Researcher: The target is NIF3, the bacterial NGG1p interacting factor, possibly just one domain of it, and the binder is a nanobody.

Target sequence: MFQISFYVPETKLELIKNAMFEAGAGRFNDYENCTWQTIGMGQFKPIKNANPAIGCLDKLETVKEYKVEMICASNHLSSVISAMKSAHPYEQVAYAVIKMENQ

Starting nanobody: QVQLQESGGGLVQPGGSLRLSCAASGRISGIAEMSWFRQAPGKEREFVAVARRKNNKIFYADSVQGRFTVSRDDAKNTVYLQMNSLKPEDTAVYYCAILIQVTIFASKEYWGQGTQVTVSA

Folding the sequences together gives this model.
């Protein structure tokens, strides 16, 4: 059993979760669509010659972003990751995969 | 910092065509998506189309597939929506939106003011 975590803007939250559920994530016994999510704050400071669309040079900025966590069985892992990346708007997707102990 | 201006709305007969445009101004970099949404009176805002920079992917809502075409001109930071074979059900305020990715942990959406499209029988 694996835990997958990733970051997503609010407007893509349900779309990406549903794509992952369809690929086999979030199933546990007689429950489906199992996920955990939290709203958080992404943080950055534009520096040097940055031309920021958000914020100002040398000023710390924060923006809201969701972190999502799901479990999936080993046999679904590859298809679930592929579904998440395909639905995600970002070229590079920040995600982690952790093997869960003592299933 | 970022402003969006829609144009091209109006009144049209069923079966007619309109072309919407939305120009983004300000300091703009990292636009991941340029999108169209619409909201009819008394209904929730719904997705219409998106032009994604990643692999130049384009997606449409089922209700507009084959009738609407989205495109983007990155040199002008402008997204277009060509609407053909318009139906009374397409009557709504049409909004453009852009998604700007700043970091792997931070992005923001910007929304336009909307432009009215009315398809009268």
């Amino acid at each position: 059993m694996f835990q997958i975590s990733f970051y997503v803007p609010e407007t893509k939250l349900e779309l990406i979760k549903n794509a992952m559920f369809e690929a086999g994530a979030g199933r546990f016994n007689d429950y489906e669509n199992c996920t955990w999510q939290t709203i958080g704050m992404g943080q950055f400071k534009p520096i040097k010659n940055a031309n920021p669309a958000i914020g100002c040079l040398d000023k710390l900025e924060t923006v809201k972003e969701y972190k999502v966590e799901m479990i999936c069985a080993s046999n679904h892992l590859s298809s679930v990751i592929s579904a998440m990346k395909s639905a995600h708007p970002y070229e590079q997707v920040a995600y982690a995969v952790i093997k869960m102990e003592n299933q | 910092q970022v402003q969006l201006q829609e144009s091209g709305g109006g009144l049209v007969q069923p079966g007619g065509s309109l072309r919407l445009s939305c120009a983004a101004s300000g300091r703009i970099s990292g636009i991941a998506e340029m999108s169209w949404f619409r909201q009819a009176p008394g209904k929730e805002r719904e997705f219409v189309a998106v032009a994604r920079r990643k692999n130049n992917k384009i997606f449409y809502a089922d209700s507009v597939q084959g009738r609407f075409t989205v495109s983007r001109d990155d040199a002008k930071n402008t997204v277009y929506l060509q609407m053909n074979s318009l139906k009374p059900e397409d009557t709504a305020v049409y909004y453009c939106a852009i998604l700007i990715q700043v970091t792997i942990f931070a992005s923001k959406e910007y929304w336009g003011q909307g432009t009215q499209v009315t398809v009268s029988a």

What is the site like?

Modeller: It spans strand residues such as Y7, F44 and E65, helical residues such as T11 and K12, and loops around A53 and P89. Numbering is sequential along each chain, not an antibody scheme. All structures and outcomes here are predictions, untested by experiment. The starting nanobody has no reliable placement on the target, so its residues have no contacts to describe.

Researcher: The first trial is R52W/S107N, in the binder's CDR2 and CDR3. What happens?

Modeller: It ranks about level with the start. Trading a charge for a large aromatic ring and a hydroxyl for an amide leaves the placement uncertain, so the start remains the parent sequence, the best design so far.

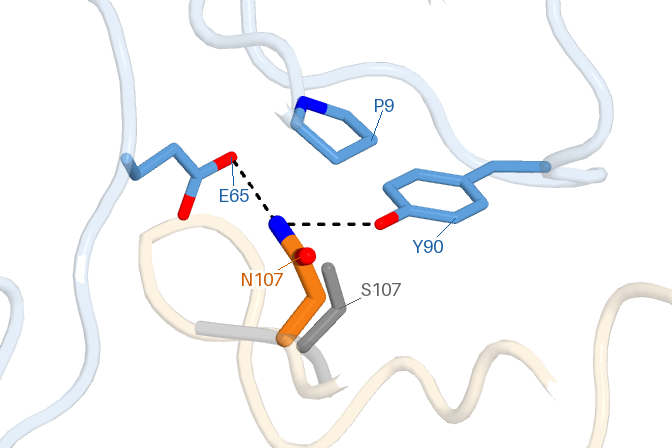
S107N near target P9, E65 and Y90, with the old side chain gray, the new one orange and target residues blue. Only one of the repeated predictions is pictured each time, with dashes for its possible hydrogen bonds; the text goes by what most predictions agree on, which may be fewer bonds.

Researcher: What about E33K, a charge reversal in CDR1?

Modeller: Computed binding goes down, and the substitution is dropped. The site may prefer an acid to a base here, though there is no dependable pose to show why.

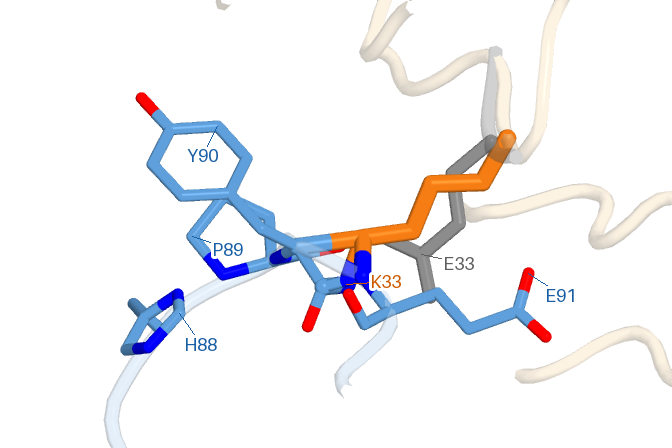
E33K near target H88, P89, Y90 and E91, with the old binder laid onto the new pose.

Researcher: How does L99Y/F105G fare in CDR3?

Modeller: The calculation disfavors it. One position gains bulk while the other loses its side chain, and either could be responsible. The parent sequence stays.

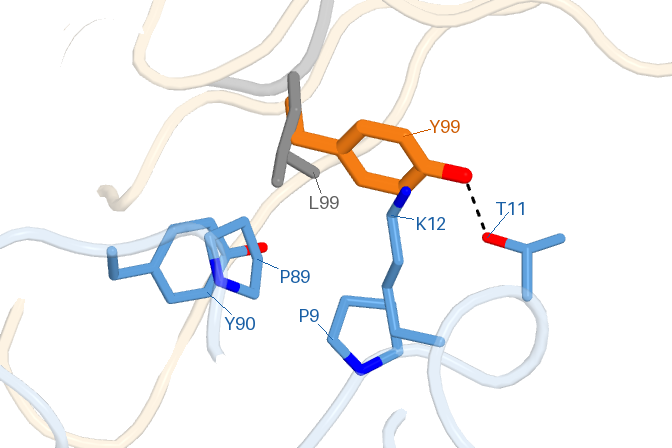
L99Y with target P9, T11, K12, P89 and Y90.

Researcher: And Q101R, also in CDR3?

Modeller: It ranks lower and is discarded. Arginine's length or charge may suit the position less well than neutral glutamine, but the pose remains unresolved.

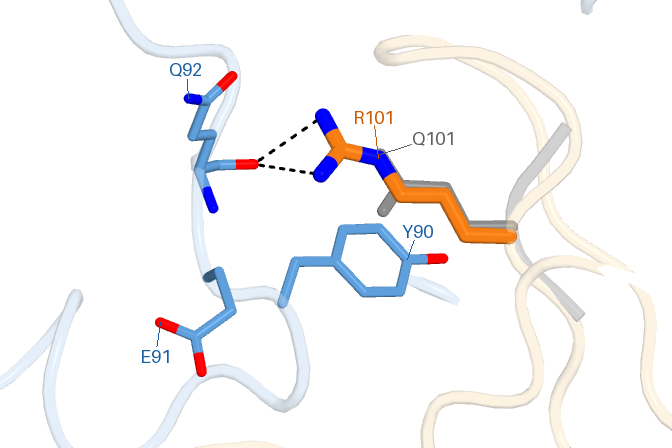
Q101R beside target Y90, E91 and Q92.

Researcher: What does Q101I do at the same position?

Modeller: Computed binding hardly moves, and glutamine stays. Since isoleucine is tolerated, losing the amide probably does not by itself explain the arginine result.

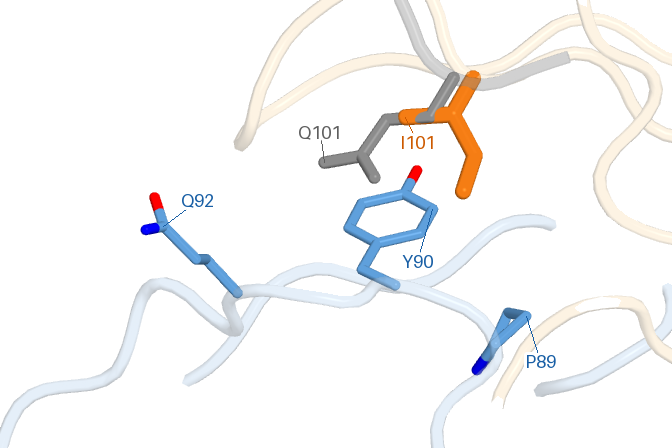
Q101I beside target P89, Y90 and Q92.

Researcher: Further along CDR3, what about I104R?

Modeller: The ranking is essentially unchanged, and the nanobody still has no settled position. Isoleucine stays, although this parent sequence seems indifferent between it and a charged side chain.

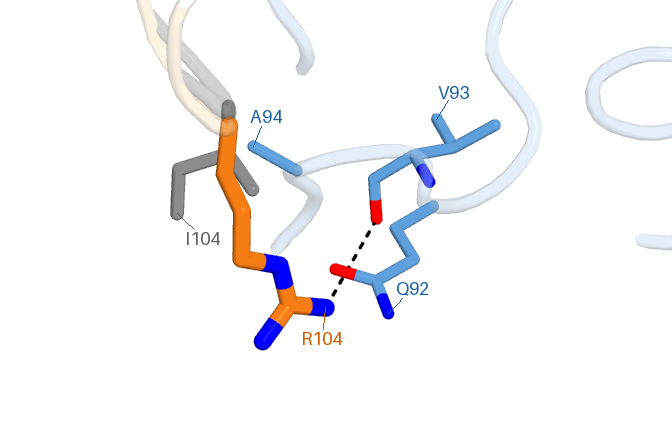
I104R near target Q92, V93 and A94.

Researcher: S107Y/Y110F adds a ring at one CDR3 position and removes a hydroxyl at another. What follows?

Modeller: The modelled interaction is about as strong as before, with no trustworthy contacts to interpret. Neither substitution is kept.

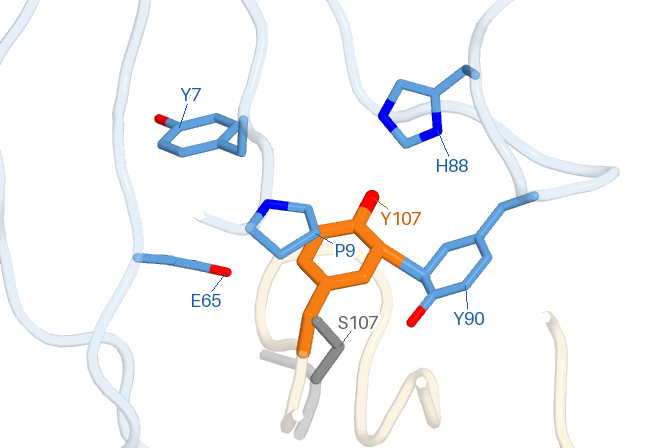
S107Y with target Y7, P9, E65, H88 and Y90.

Researcher: And L99M/I100L/F105L, all in CDR3?

Modeller: The calculation shows no real preference. Exchanging these hydrophobic side chains for others does not settle the binding mode, and the parent sequence stands.

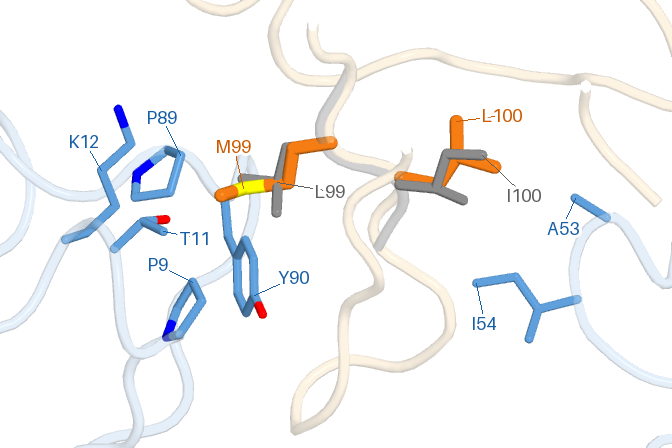
L99M and I100L near target P9, K12, A53, I54 and P89.

Researcher: What comes of Q101R/V102L/K108R in that loop?

Modeller: Computed binding falls, and the set is dropped. That agrees with Q101R alone, although the other substitutions could contribute, and the placement is still uncertain.

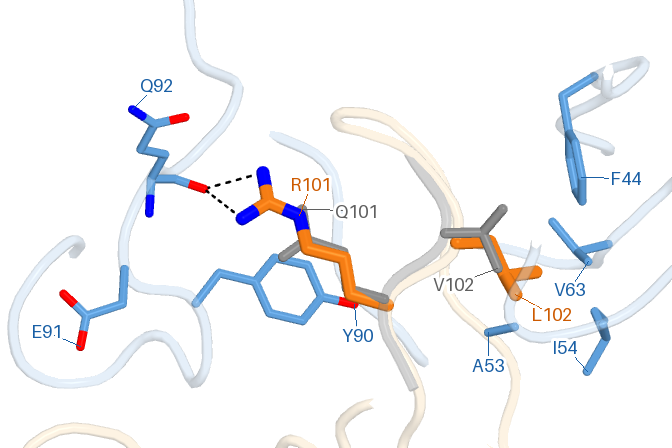
V102L and Q101R near target F44, I54, V63, Y90 and E91.

Researcher: How about R52G/S107D/Y110Q, spanning CDR2 and CDR3?

Modeller: It ranks below the parent sequence and is set aside. It removes large side chains and makes the binder more negative, but no reliable structure tells those effects apart.

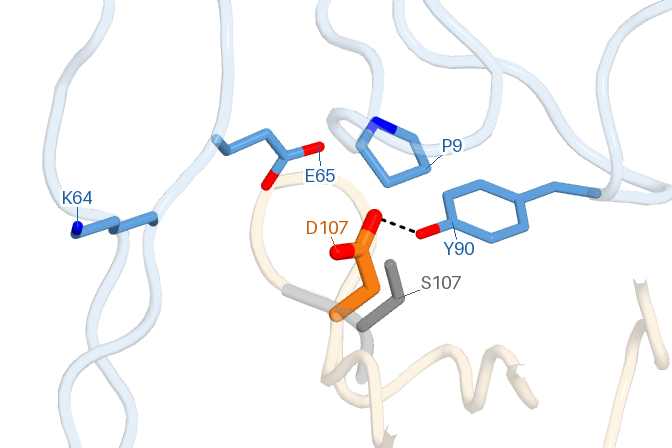
S107D near target P9, K64, E65 and Y90.

Researcher: What does I104P do in CDR3?

Modeller: The modelled interaction gets stronger, and this becomes the parent sequence. There is now a credible pose, with binder P104 resting against target A94. Arginine made no difference here, so the likely benefit is proline's ring, which restricts the backbone and may hold the loop in a shape that fits.

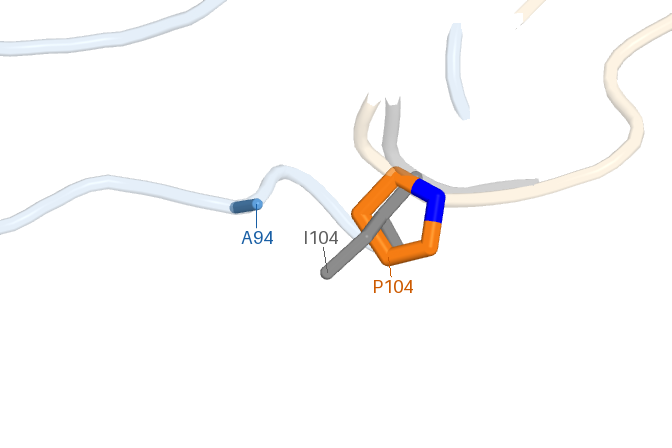
I104P beside target A94.

Researcher: In that parent sequence, what do the CDR3 residues changed by L99I/I100M/E109L touch, and what happens?

Modeller: Binder L99 lies against target P9 and P89, I100 against target A53, and E109 touches and hydrogen-bonds to target T11. Computed binding drops sharply, and the pose becomes uncertain again. Leucine cannot make glutamate's hydrogen bond, and branching near the backbone at position 99 may spoil the fit, but neither explanation is isolated. All are discarded.

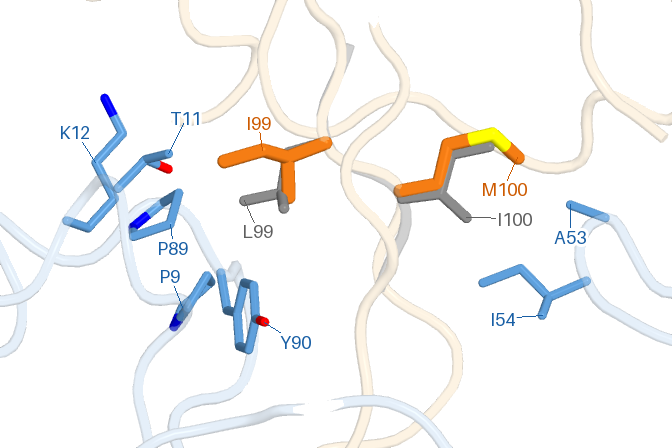
L99I and I100M near target P9, T11, A53, I54 and P89.

Researcher: What about A32V/S107G?

Modeller: Binder A32, in CDR1, only grazes target P89. Binder S107 sits against target Y90 and hydrogen-bonds to it and to E65, also reaching E65 through its backbone. The pair ranks far higher and becomes the parent sequence.

V32 lightly brushes target P89, Y90 and E91, while G107 bonds to E65 and Y90 through its backbone. Elsewhere, binder S29 gains a hydrogen bond to the backbone of target N51, and binder Q101 to that of E91. Glycine may let CDR3 settle closer, or valine may help seat CDR1; the credit belongs to the pair.

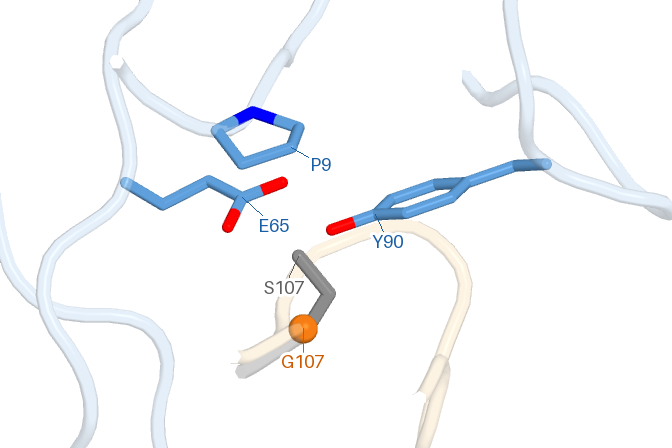
S107G with target P9, E65 and Y90.

Researcher: And R27G in CDR1?

Modeller: Binder R27 hydrogen-bonds to target N51 and leans on target P52. Without its side chain, computed binding stays about the same. G27 bonds to N51 through its backbone, while binder S29 loses its bond to that residue. The arginine looks dispensable, but with no gain the parent sequence is retained.

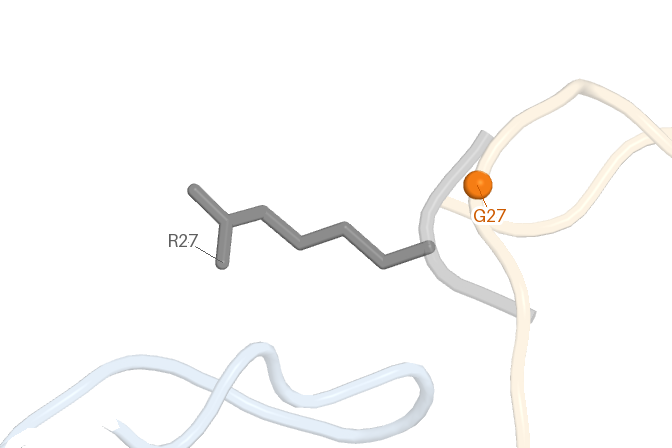
R27G, with the old binder laid onto the new pose and no target residue close enough to draw.

Researcher: How does R52Q/P104I/A106G turn out?

Modeller: Binder R52 hydrogen-bonds to the backbone of target S86 and A87 and lies against P89, though close to the like charge of target K12. Binder P104 meets target A94, and A106 meets G42 and F44. The modelled interaction gets much weaker, so none is kept.

Q52 retains the bond to A87, but I104 only skims target Y90 and A94, and G106 only skims E65 and Y90. Binder R53 also loses a salt bridge to target E91. Removing proline while adding glycine plausibly loosens CDR3, consistent with the earlier gain from I104P, though R52Q may contribute.

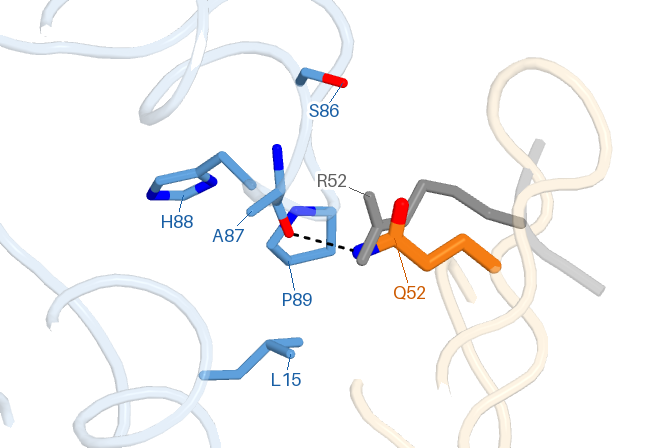
R52Q near target L15, S86, A87, H88 and P89.

Researcher: What about S29Y in CDR1?

Modeller: Binder S29 hydrogen-bonds to the backbone of target N51. The tyrosine version ranks about equally and is not adopted. Its ring makes only glancing contact with target N51 and A53, suggesting that this edge of the interface accepts bulk without rewarding it.

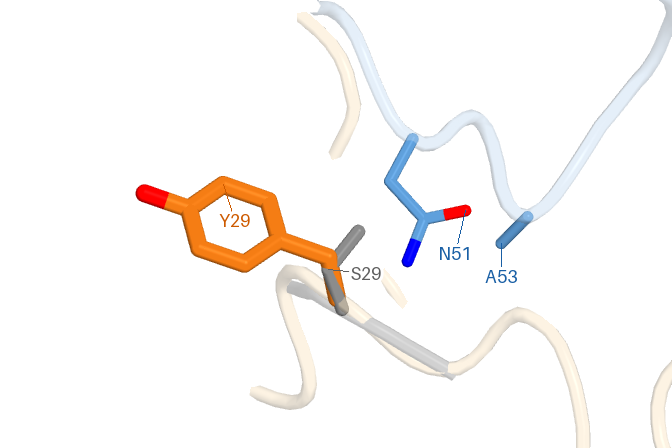
S29Y beside target N51 and A53.

Researcher: What happens with R52L alone?

Modeller: It replaces the CDR2 arginine that bonds to the backbone of target S86 and A87 and touches P89. Computed binding is little changed, and arginine stays. L52 nestles against target A87 and P89, and binder E33 and F37 gain contact with target K12 and T11, respectively. Binder R53 loses its salt bridge, and S29 and Q101 each lose a bond to the target backbone. Nonpolar contact and relief from repulsion by K12 may offset the lost polar interactions.

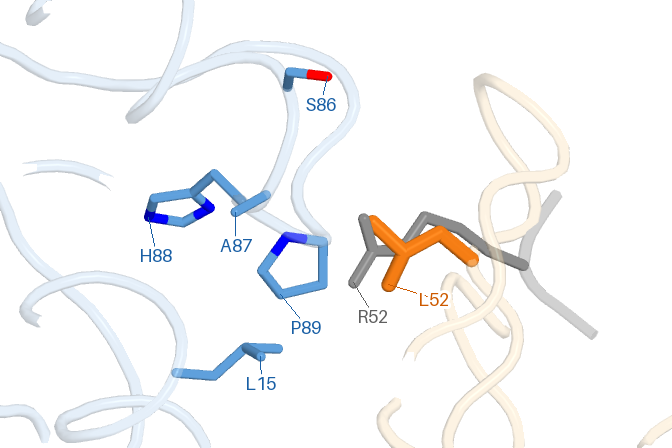
R52L near target L15, S86, A87, H88 and P89.

Researcher: And R52F/K57D/F105L?

Modeller: Besides that same arginine, it changes CDR2's K57, which hydrogen-bonds to target S86, and CDR3's F105, which rests on target Y7 and A94. The calculation strongly disfavors it, and it is dropped.

F52 makes only faint contact with target L15, A87 and P89, D57 has no lasting partner, and L105 still meets Y7 and A94. Since leucine is tolerated at 52, losing arginine is probably not the whole reason. A poorly fitting ring, the charge reversal at 57 or the smaller side chain at 105 could each matter.

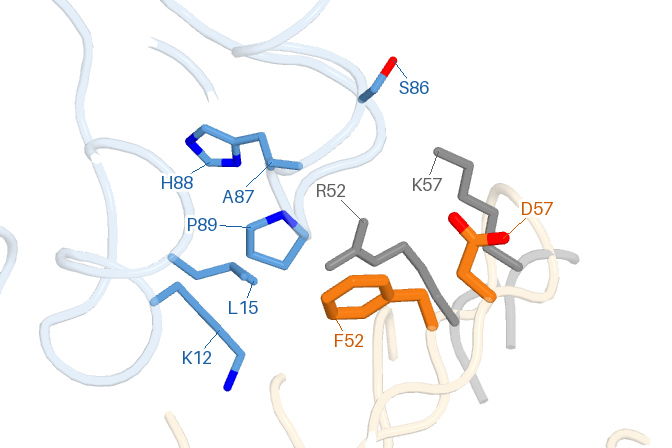
R52F and K57D near target K12, L15, S86, A87 and P89.

Researcher: What about E33D/A106I/K108I?

Modeller: Binder E33 forms a salt bridge with target K12 and touches P89. In CDR3, A106 contacts target G42 and F44, while K108 hardly reaches target I54. Computed binding goes up, and this becomes the parent sequence.

D33 keeps the salt bridge and sits against K12, a pairing that may explain the earlier drop with E33K. I106 spreads over target G42, Q43, F44 and V63, and I108 joins it on F44 and V63, although binder I100 loses contact with target A53. Fuller burial of this hydrophobic patch is a likely reason, but no substitution is assessed alone.

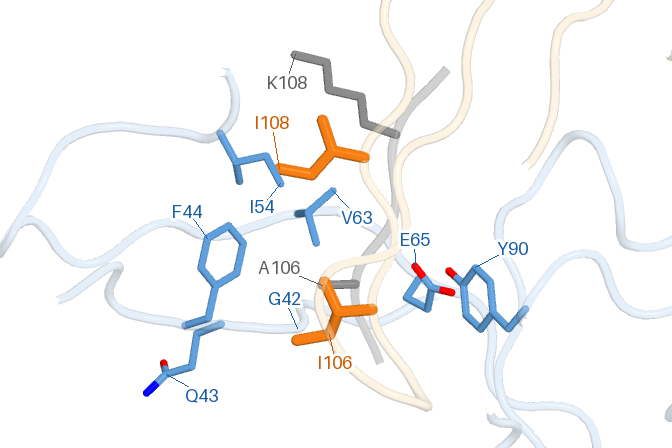
A106I and K108I with target G42, Q43, F44, I54 and V63.

Researcher: Which design is best overall?

Modeller: The one carrying A32V/E33D/I104P/A106I/S107G/K108I. It ranks far above the start, and its interface is predicted with confidence.

Final sequence: QVQLQESGGGLVQPGGSLRLSCAASGRISGIVDMSWFRQAPGKEREFVAVARRKNNKIFYADSVQGRFTVSRDDAKNTVYLQMNSLKPEDTAVYYCAILIQVTPFIGIEYWGQGTQVTVSA

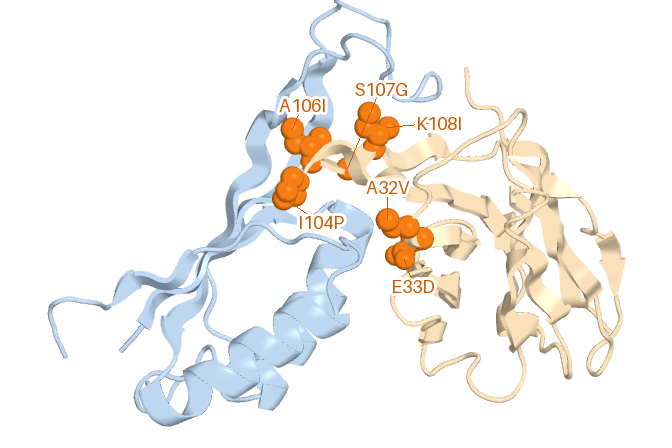
The final complex, with the target pale blue, the binder pale orange and side chains that differ from the start as orange spheres.

Researcher: So what does this target want from a binder?

Modeller: The predictions favor a largely hydrophobic CDR3 with a well-defined shape. Proline at binder position 104, against target A94, has the clearest support because it helps on its own. Isoleucines at 106 and 108 cover target F44 and V63, glycine at 107 offers its backbone to target Y90, and valine at 32 meets target P89 and E91, though these are favored only in combinations. Binder L99 against target P9 and P89, and F105 against Y7 and A94, extend the nonpolar surface.

Around that core, the favored design has an acid at binder position 33 for target K12, and hydrogen bonds from binder E109 to target T11, K57 to S86, and Q101 to the backbone of E91 and Q92. Binder positions 27 and 29 look permissive, and 52 accepts arginine or leucine.

The calculations argue against lysine at 33 and arginine at 101, both disfavored in the starting background. More tentatively, since the evidence comes from combined substitutions, they warn against loosening CDR3 at 104 and 106, or removing the polar partners of target T11 and S86.